# An antibody Fv against a MoaD/ThiS family protein

The surface covered by this antibody consists of strands, adjoining loops and the edge of a helix on a MoaD/ThiS family protein from Xanthomonadaceae. Every structure and outcome here is computed rather than measured.

Target sequence: MDRKEDGAAASAPSLADVVVLIPSGLRRFTGQAGSVDVQAETVGQALRLISDQYPLLRTQMFAGDQQLRRFINVFLNSKDIRFLQQEQTPLRPQDVITILPAIAGG

Starting Fv: VH: QVQLQQSGPDVVRPGVSVKISCKGSGYDLTLYTIHWVKQSHAKSLEWIGVIFLLVDPTKYNQKFKGKAAITVDKSSSTAYLELARLTSEDSAIYYCASKDGDGTMAYWGQGTSVTVSS VL: DIVLTQSPATLSVTPGDSVSLSCRASQTISDYLHWYQQKSHESPRLLIKYATTLESGIPSRFSGSGSGTDFTLSINSVETEDFGMYFCQQVYSRPLTFGAGTKLELK

H: and L: mark heavy- and light-chain residues, and target residues have no prefix. Numbering runs sequentially along each chain, not by an antibody scheme.

At the outset, H:L31 and H:F52 cover the hydrophobic residues F75, V19, L21 and V96. H:K59 and L:R94 form salt bridges with D37, while L:Y32 and L:Y50 lie against R92. Each step mutates the current lead, initially the starting Fv, and is compared with it.

## The heavy-chain loops and the R92 edge

Step 1 is H:V55F/H:D102G/L:Y92N. The valine in CDR-H2 rests on L21, R27 and G34, the aspartate in CDR-H3 grazes N77, and the tyrosine in CDR-L3 grazes P93 and Q94. The modelled interaction gets stronger, and this becomes the current lead. In a shifted pose, H:F55 covers I22, P23 and R27, H:G102 forms a backbone hydrogen bond with Q94, and H:D100 engages N77 and S78. Glycine may let the loop settle closer, though the three mutations share the credit.

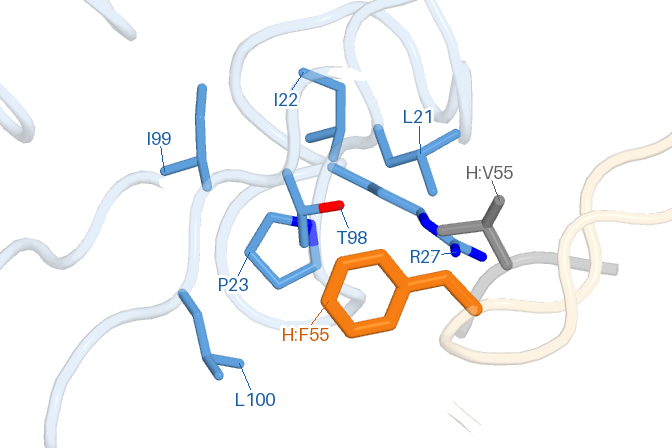
H:V55F near I22, P23 and R27, with the old side chain gray, the new one orange and target residues blue. Throughout, dashed lines are the polar contacts of just the one model drawn; a bond that most other predictions lack is treated as absent in the text.

Step 2, H:D100P/L:Y50V, replaces the aspartate hydrogen-bonded to S78 and the CDR-L2 tyrosine lying on R92. It scores far below the lead. Neither replacement keeps a steady contact, the pose moves, and H:G102 loses its bond to Q94. Proline lacks a polar side chain, and valine is probably too short.

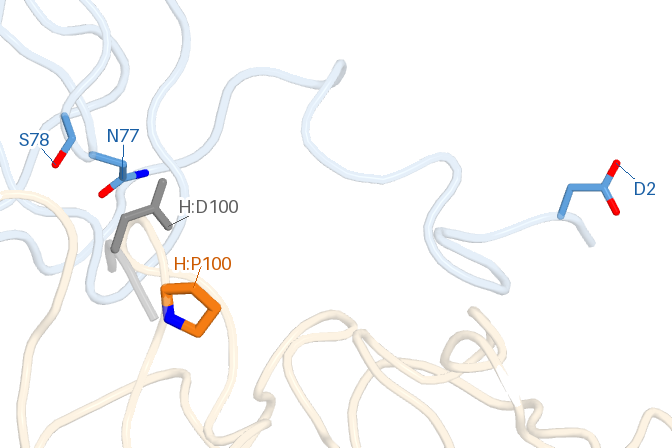
H:D100P near N77 and S78.

In step 3, L:Y32R/L:Y50S changes both tyrosines beside R92, the first of which also touches P93. The modelled interaction gets much weaker. L:R32 brings positive charge close to R92, L:S50 makes no lasting contact, and the shifted pose separates H:D100 from N77 and S78. Repulsion and lost packing probably both contribute.

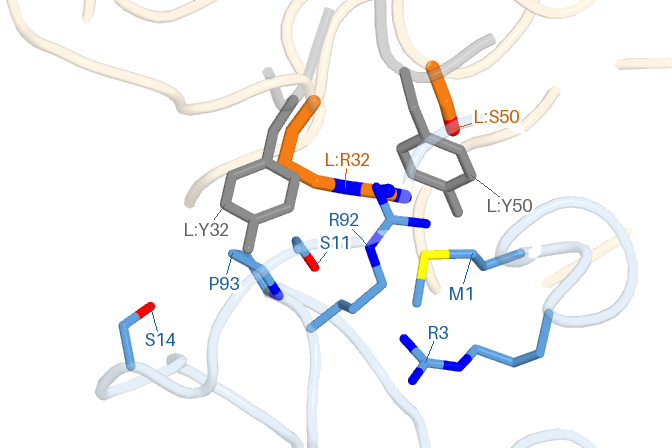
L:Y32R/L:Y50S near R92 and P93.

Step 4, H:L54I/H:F55V/H:G102D, alters a leucine touching T98 and reverses two earlier mutations, removing the ring on P23 and the glycine bonded to Q94. The result scores below the lead. H:I54 adds contact with L100 and H:D102 pairs with K79, but these apparently cannot offset the smaller side chain at H:55 and the lost H:D100 contacts.

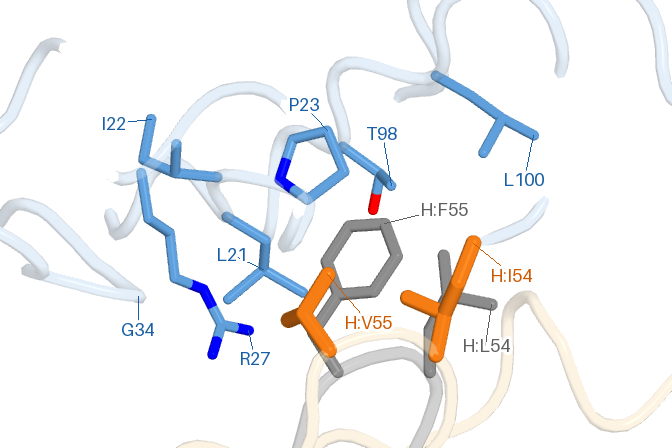
H:F55V/H:L54I near L21, P23, R27 and L100.

Step 5 combines H:G101S/L:Y50T, at a glycine skimming N77, Q94 and V96 and the tyrosine on R92. The modelled interaction weakens. Both replacements touch the target only lightly, and H:D100 again leaves N77 and S78. Either a disturbed CDR-H3 or the missing ring could be responsible.

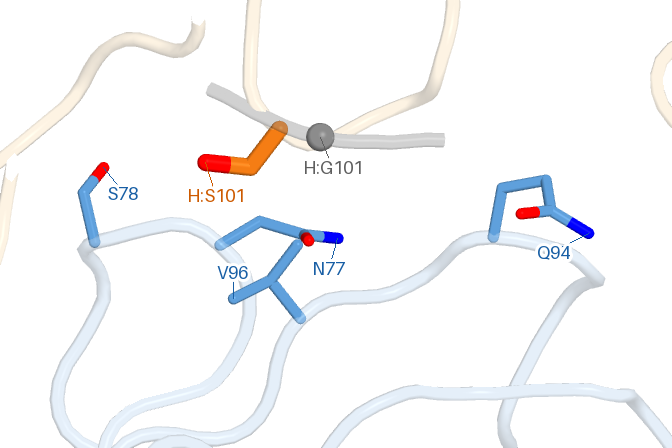
H:G101S near N77, S78, Q94 and V96.

Step 6, H:F55Y/H:P57I, changes the phenylalanine on I22, P23 and R27 and a proline on G34 and S35. It scores above the lead and replaces it. H:Y55 lies across L21, I22, P23 and T98 and hydrogen-bonds to the backbone of I99, while H:I57 keeps the proline's contacts. Tyrosine plausibly suits a greasy patch with an exposed backbone group, although removing proline may also help.

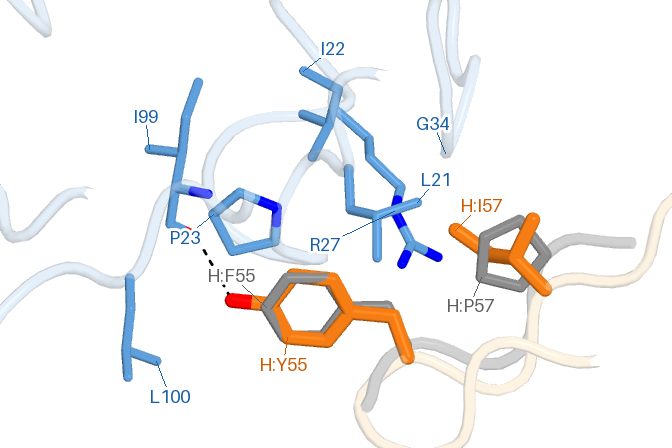
H:F55Y/H:P57I near L21, P23, G34 and I99.

## CDR-H3 and the light-chain rim

Step 7 is H:G102R/L:Y50H. In this lead the glycine only brushes N77, and the tyrosine still rests on R92. The modelled interaction becomes far weaker. H:R102 gains a salt bridge with D95 and a hydrogen bond to the P93 backbone, but the pose shifts, H:F52 leaves V19, and L:H50 hardly reaches R92. The new bonds seem to come at the expense of the wider fit.

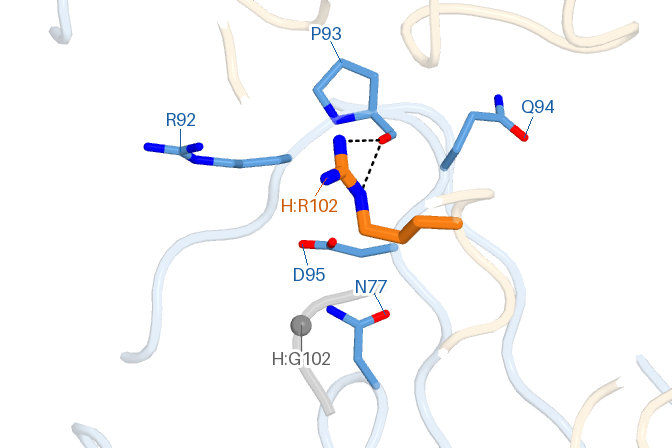
H:G102R near P93, Q94 and D95, with the old binder laid onto the new pose.

Step 8, H:G101K/L:T53F, enlarges a glycine near N77 and S78 and a threonine with no steady contact. This pair scores below the lead. The phenylalanine merely grazes D6, and the lysine lies against K79, where like charges may be unfavorable.

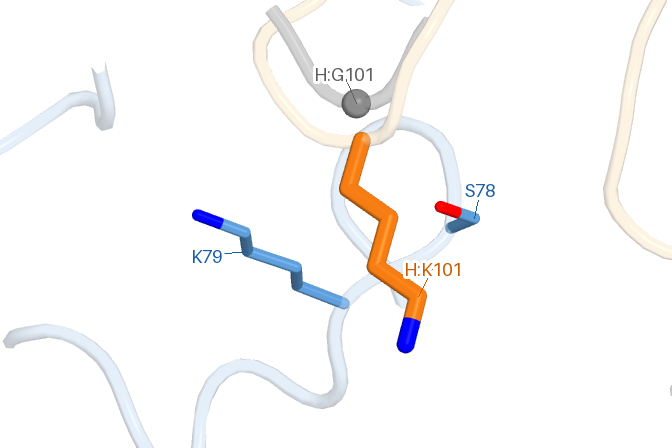
H:G101K near S78 and K79.

In step 9, H:L54D/L:Y32E puts acids in place of a leucine skimming T98 and L100 and the tyrosine on R92 and P93. The modelled interaction weakens sharply. L:E32 and L:D31 both form salt bridges with R92, but H:D54 loses touch with the target and the pose shifts. Placing a charge beside the hydrophobic patch may cost more than the bridges return.

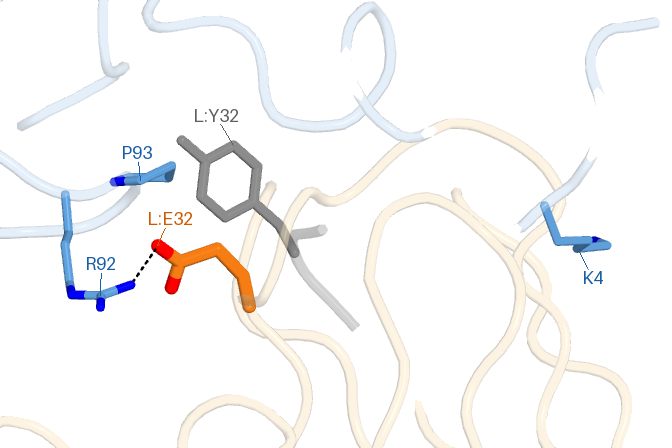
L:Y32E near R92 and P93.

## CDR-L3 beside D37 and Q94

Step 10, H:G101N/L:R94L, changes the same glycine near S78 and the arginine that bonds to D37 and Q94. It scores below the lead. H:N101 gains a hydrogen bond to S78, while L:L94 only packs against Q94, and H:K59 loses its bond to S35. The missing salt bridge is a likely cost.

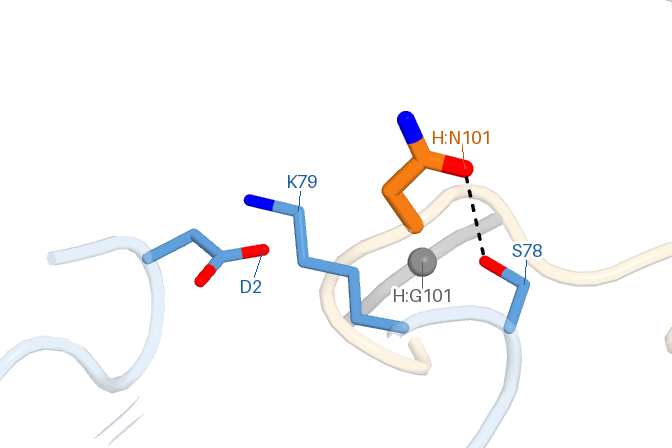
H:G101N near S78 and K79.

Step 11, L:R94L/L:L96Q, repeats that arginine mutation and also replaces a leucine resting on Q94. The modelled interaction is again weaker. L:Q96 finds no steady partner, and the bonds from L:94 to D37 and H:K59 to S35 vanish as before, pointing to the shared mutation.

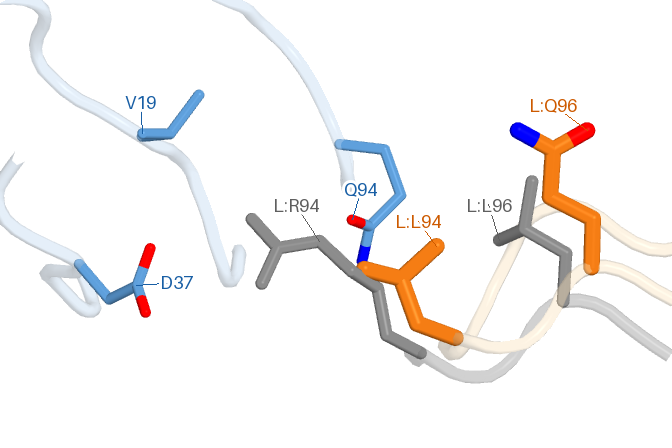
L:R94L/L:L96Q near D37 and Q94.

Step 12, L:V91N/L:R94T, pairs a change at the D37-bound arginine with one at a valine skimming P93 and Q94. The design scores far below the lead. The pose moves, and both new residues make only glancing contact. Threonine appears to replace neither arginine's charge nor its reach.

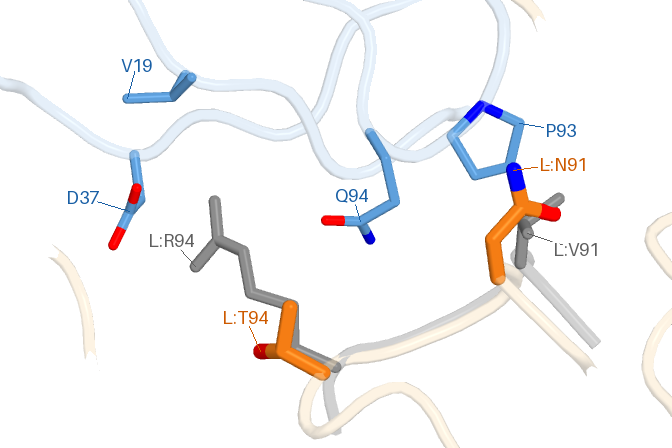
L:R94T/L:V91N near D37, P93 and Q94.

## CDR-L1 and its partners across the interface

Step 13, L:Y32W/L:R94Y, puts tryptophan in place of the tyrosine on R92 and P93, and tyrosine in place of the arginine on D37 and Q94. The modelled interaction is much weaker. The rings pack against P93 and Q94 respectively, leaving R92 and D37 each short of a partner. Bulk seems a poor substitute for those contacts.

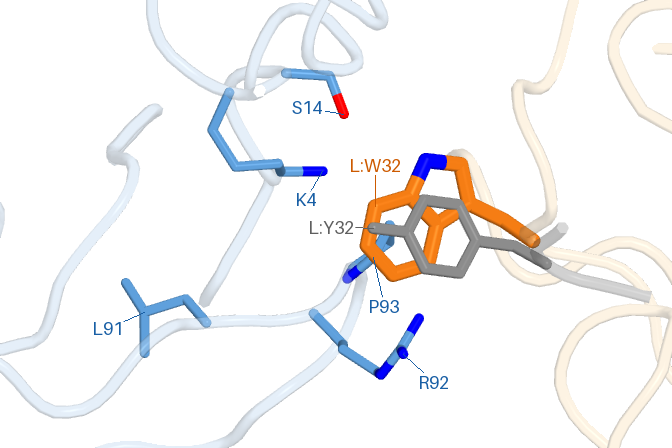
L:Y32W near R92 and P93.

Step 14 is H:G101D/L:Y32N, again at the glycine near N77 and S78 and the tyrosine on R92 and P93. It scores above the lead and is carried forward. L:N32 hydrogen-bonds to R92 while still touching P93, L:D31 forms a salt bridge with R92, and the L:V91 backbone bonds to Q94. The compact amide may let this rim fit more closely. H:D101 makes only light contacts, which leave its role unexplained.

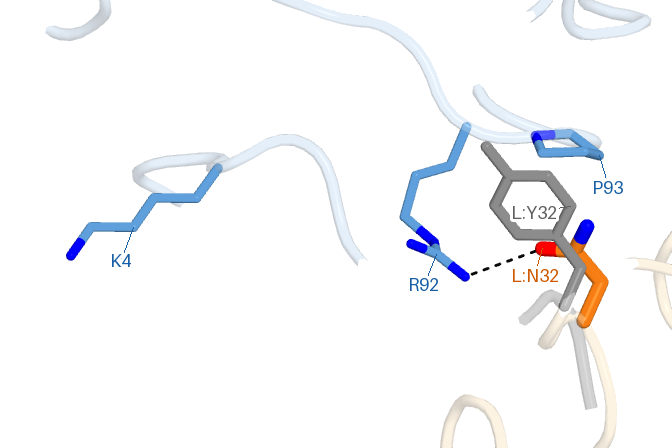
L:Y32N near R92 and P93.

## The hydrophobic patch and flanking loops

Step 15, H:L31E/H:F52V/H:G102A, alters the CDR-H1 leucine on F75, S78 and T98, the phenylalanine on V19, L21 and V96, and the glycine, here bonded to the Q94 backbone. The modelled interaction gets far weaker. H:E31 retains only S78, H:V52 only L21, and H:A102 no steady contact, while H:D100 loses its hydrogen bonds. Reduced hydrophobic burial and a displaced CDR-H3 are both plausible causes.

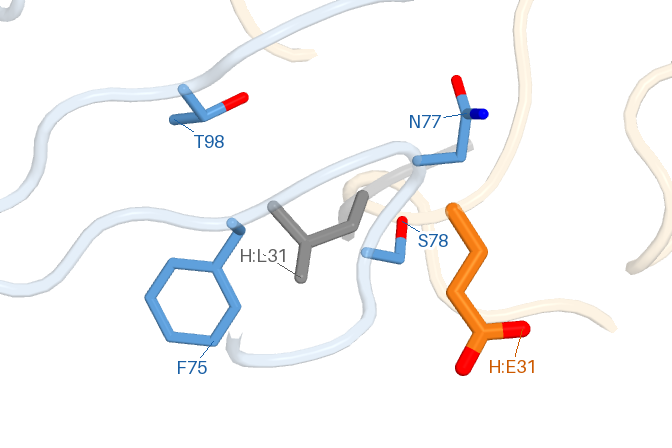
H:L31E near F75, S78 and T98.

Step 16, H:L54I/H:Y55P/H:I57P, changes the leucine skimming T98 and L100, the tyrosine bonded to I99, and the isoleucine on L21 and G34. It scores far below the lead. H:P55 contacts L21 and R27 but gives up I22, P23, T98 and I99, and H:P57 touches only S35. Two prolines probably constrain the loop as well as shrinking its footprint.

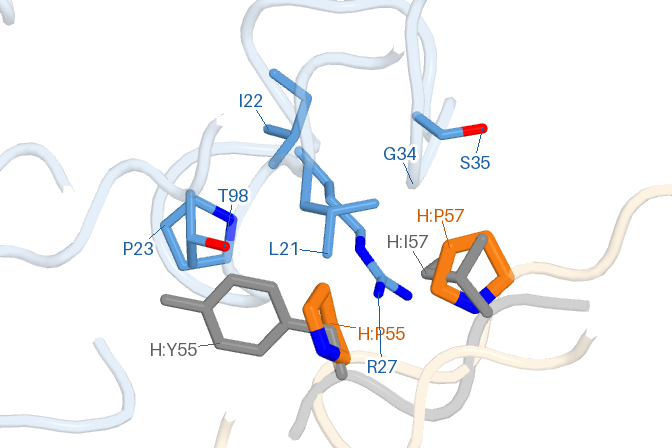
H:Y55P/H:I57P near L21, P23, R27 and S35.

Step 17, H:D101T/L:Y50N, replaces the aspartate lightly touching N77 and Q94 through V96, along with the tyrosine on R92. The modelled interaction weakens. L:N50 both packs against and hydrogen-bonds to R92, but H:T101 sits toward K79, and H:D100 loses contact with N77 and the S78 backbone. The new bond may not repay the lost ring and altered loop.

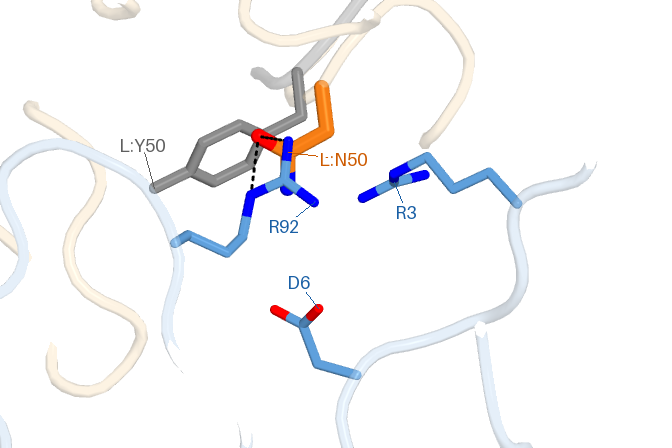
L:Y50N near R92.

Step 18, H:D101E/H:G102N/L:R94D, changes that same aspartate, the glycine bonded to Q94 and the arginine paired with D37. The design scores far below the lead. H:E101 and H:N102 both contact K79, while the bond from H:102 to Q94 and some H:D100 contacts disappear. L:D94 cannot pair with D37 and may repel it.

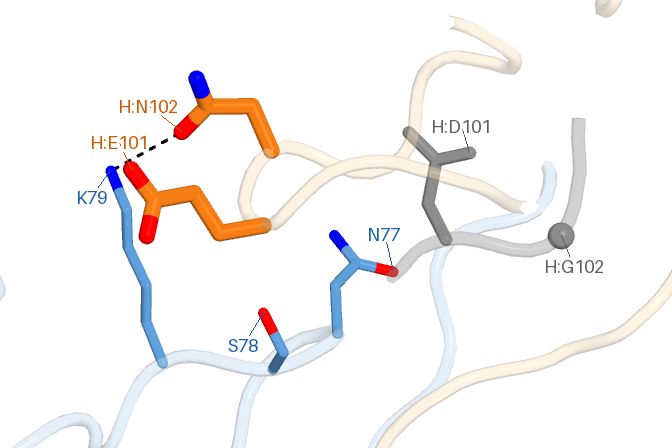
H:D101E/H:G102N near N77, S78 and K79, with the old binder laid onto the new pose.

## What the target asks of a binder

The best design comes from step 14 and carries H:V55Y/H:P57I/H:G101D/H:D102G/L:Y32N/L:Y92N. It scores far above the starting Fv, and its interface is predicted with confidence.

Final Fv: VH: QVQLQQSGPDVVRPGVSVKISCKGSGYDLTLYTIHWVKQSHAKSLEWIGVIFLLYDITKYNQKFKGKAAITVDKSSSTAYLELARLTSEDSAIYYCASKDDGGTMAYWGQGTSVTVSS VL: DIVLTQSPATLSVTPGDSVSLSCRASQTISDNLHWYQQKSHESPRLLIKYATTLESGIPSRFSGSGSGTDFTLSINSVETEDFGMYFCQQVNSRPLTFGAGTKLELK

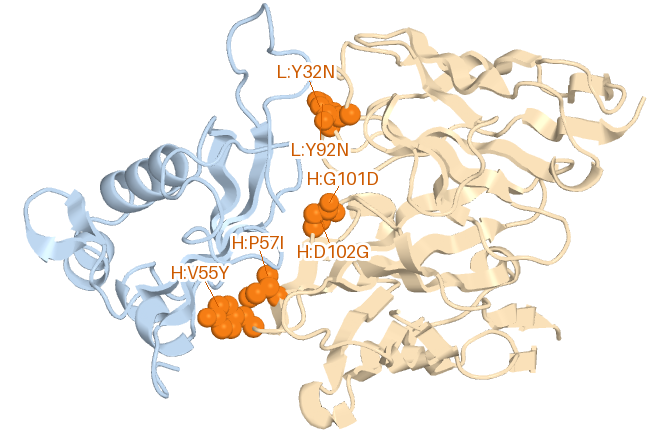
The whole final complex, with the target pale blue, the binder pale orange and side chains that differ from the start as orange spheres.

Because mutations always come in groups, preferences at single positions remain inferences. The predictions favor hydrophobic cover from H:L31, H:F52 and H:I57 over F75, V19, L21 and V96, with tyrosine at H:55 spanning L21 to P23 and bonding to the I99 backbone. In CDR-H3, they favor aspartate at H:100 for N77 and S78, aspartate at H:101, and glycine at H:102 beside Q94.

Around the rim, the predictions favor positive H:K59 and L:R94 opposite D37, leucine at L:96 against Q94, and an acid, an amide and a ring around R92, supplied by L:D31, L:N32 and L:Y50. They argue against like charges facing R92 or D37, acids or smaller side chains over the hydrophobic patch, proline at H:55 or H:100, and any new bond that displaces the surrounding contacts.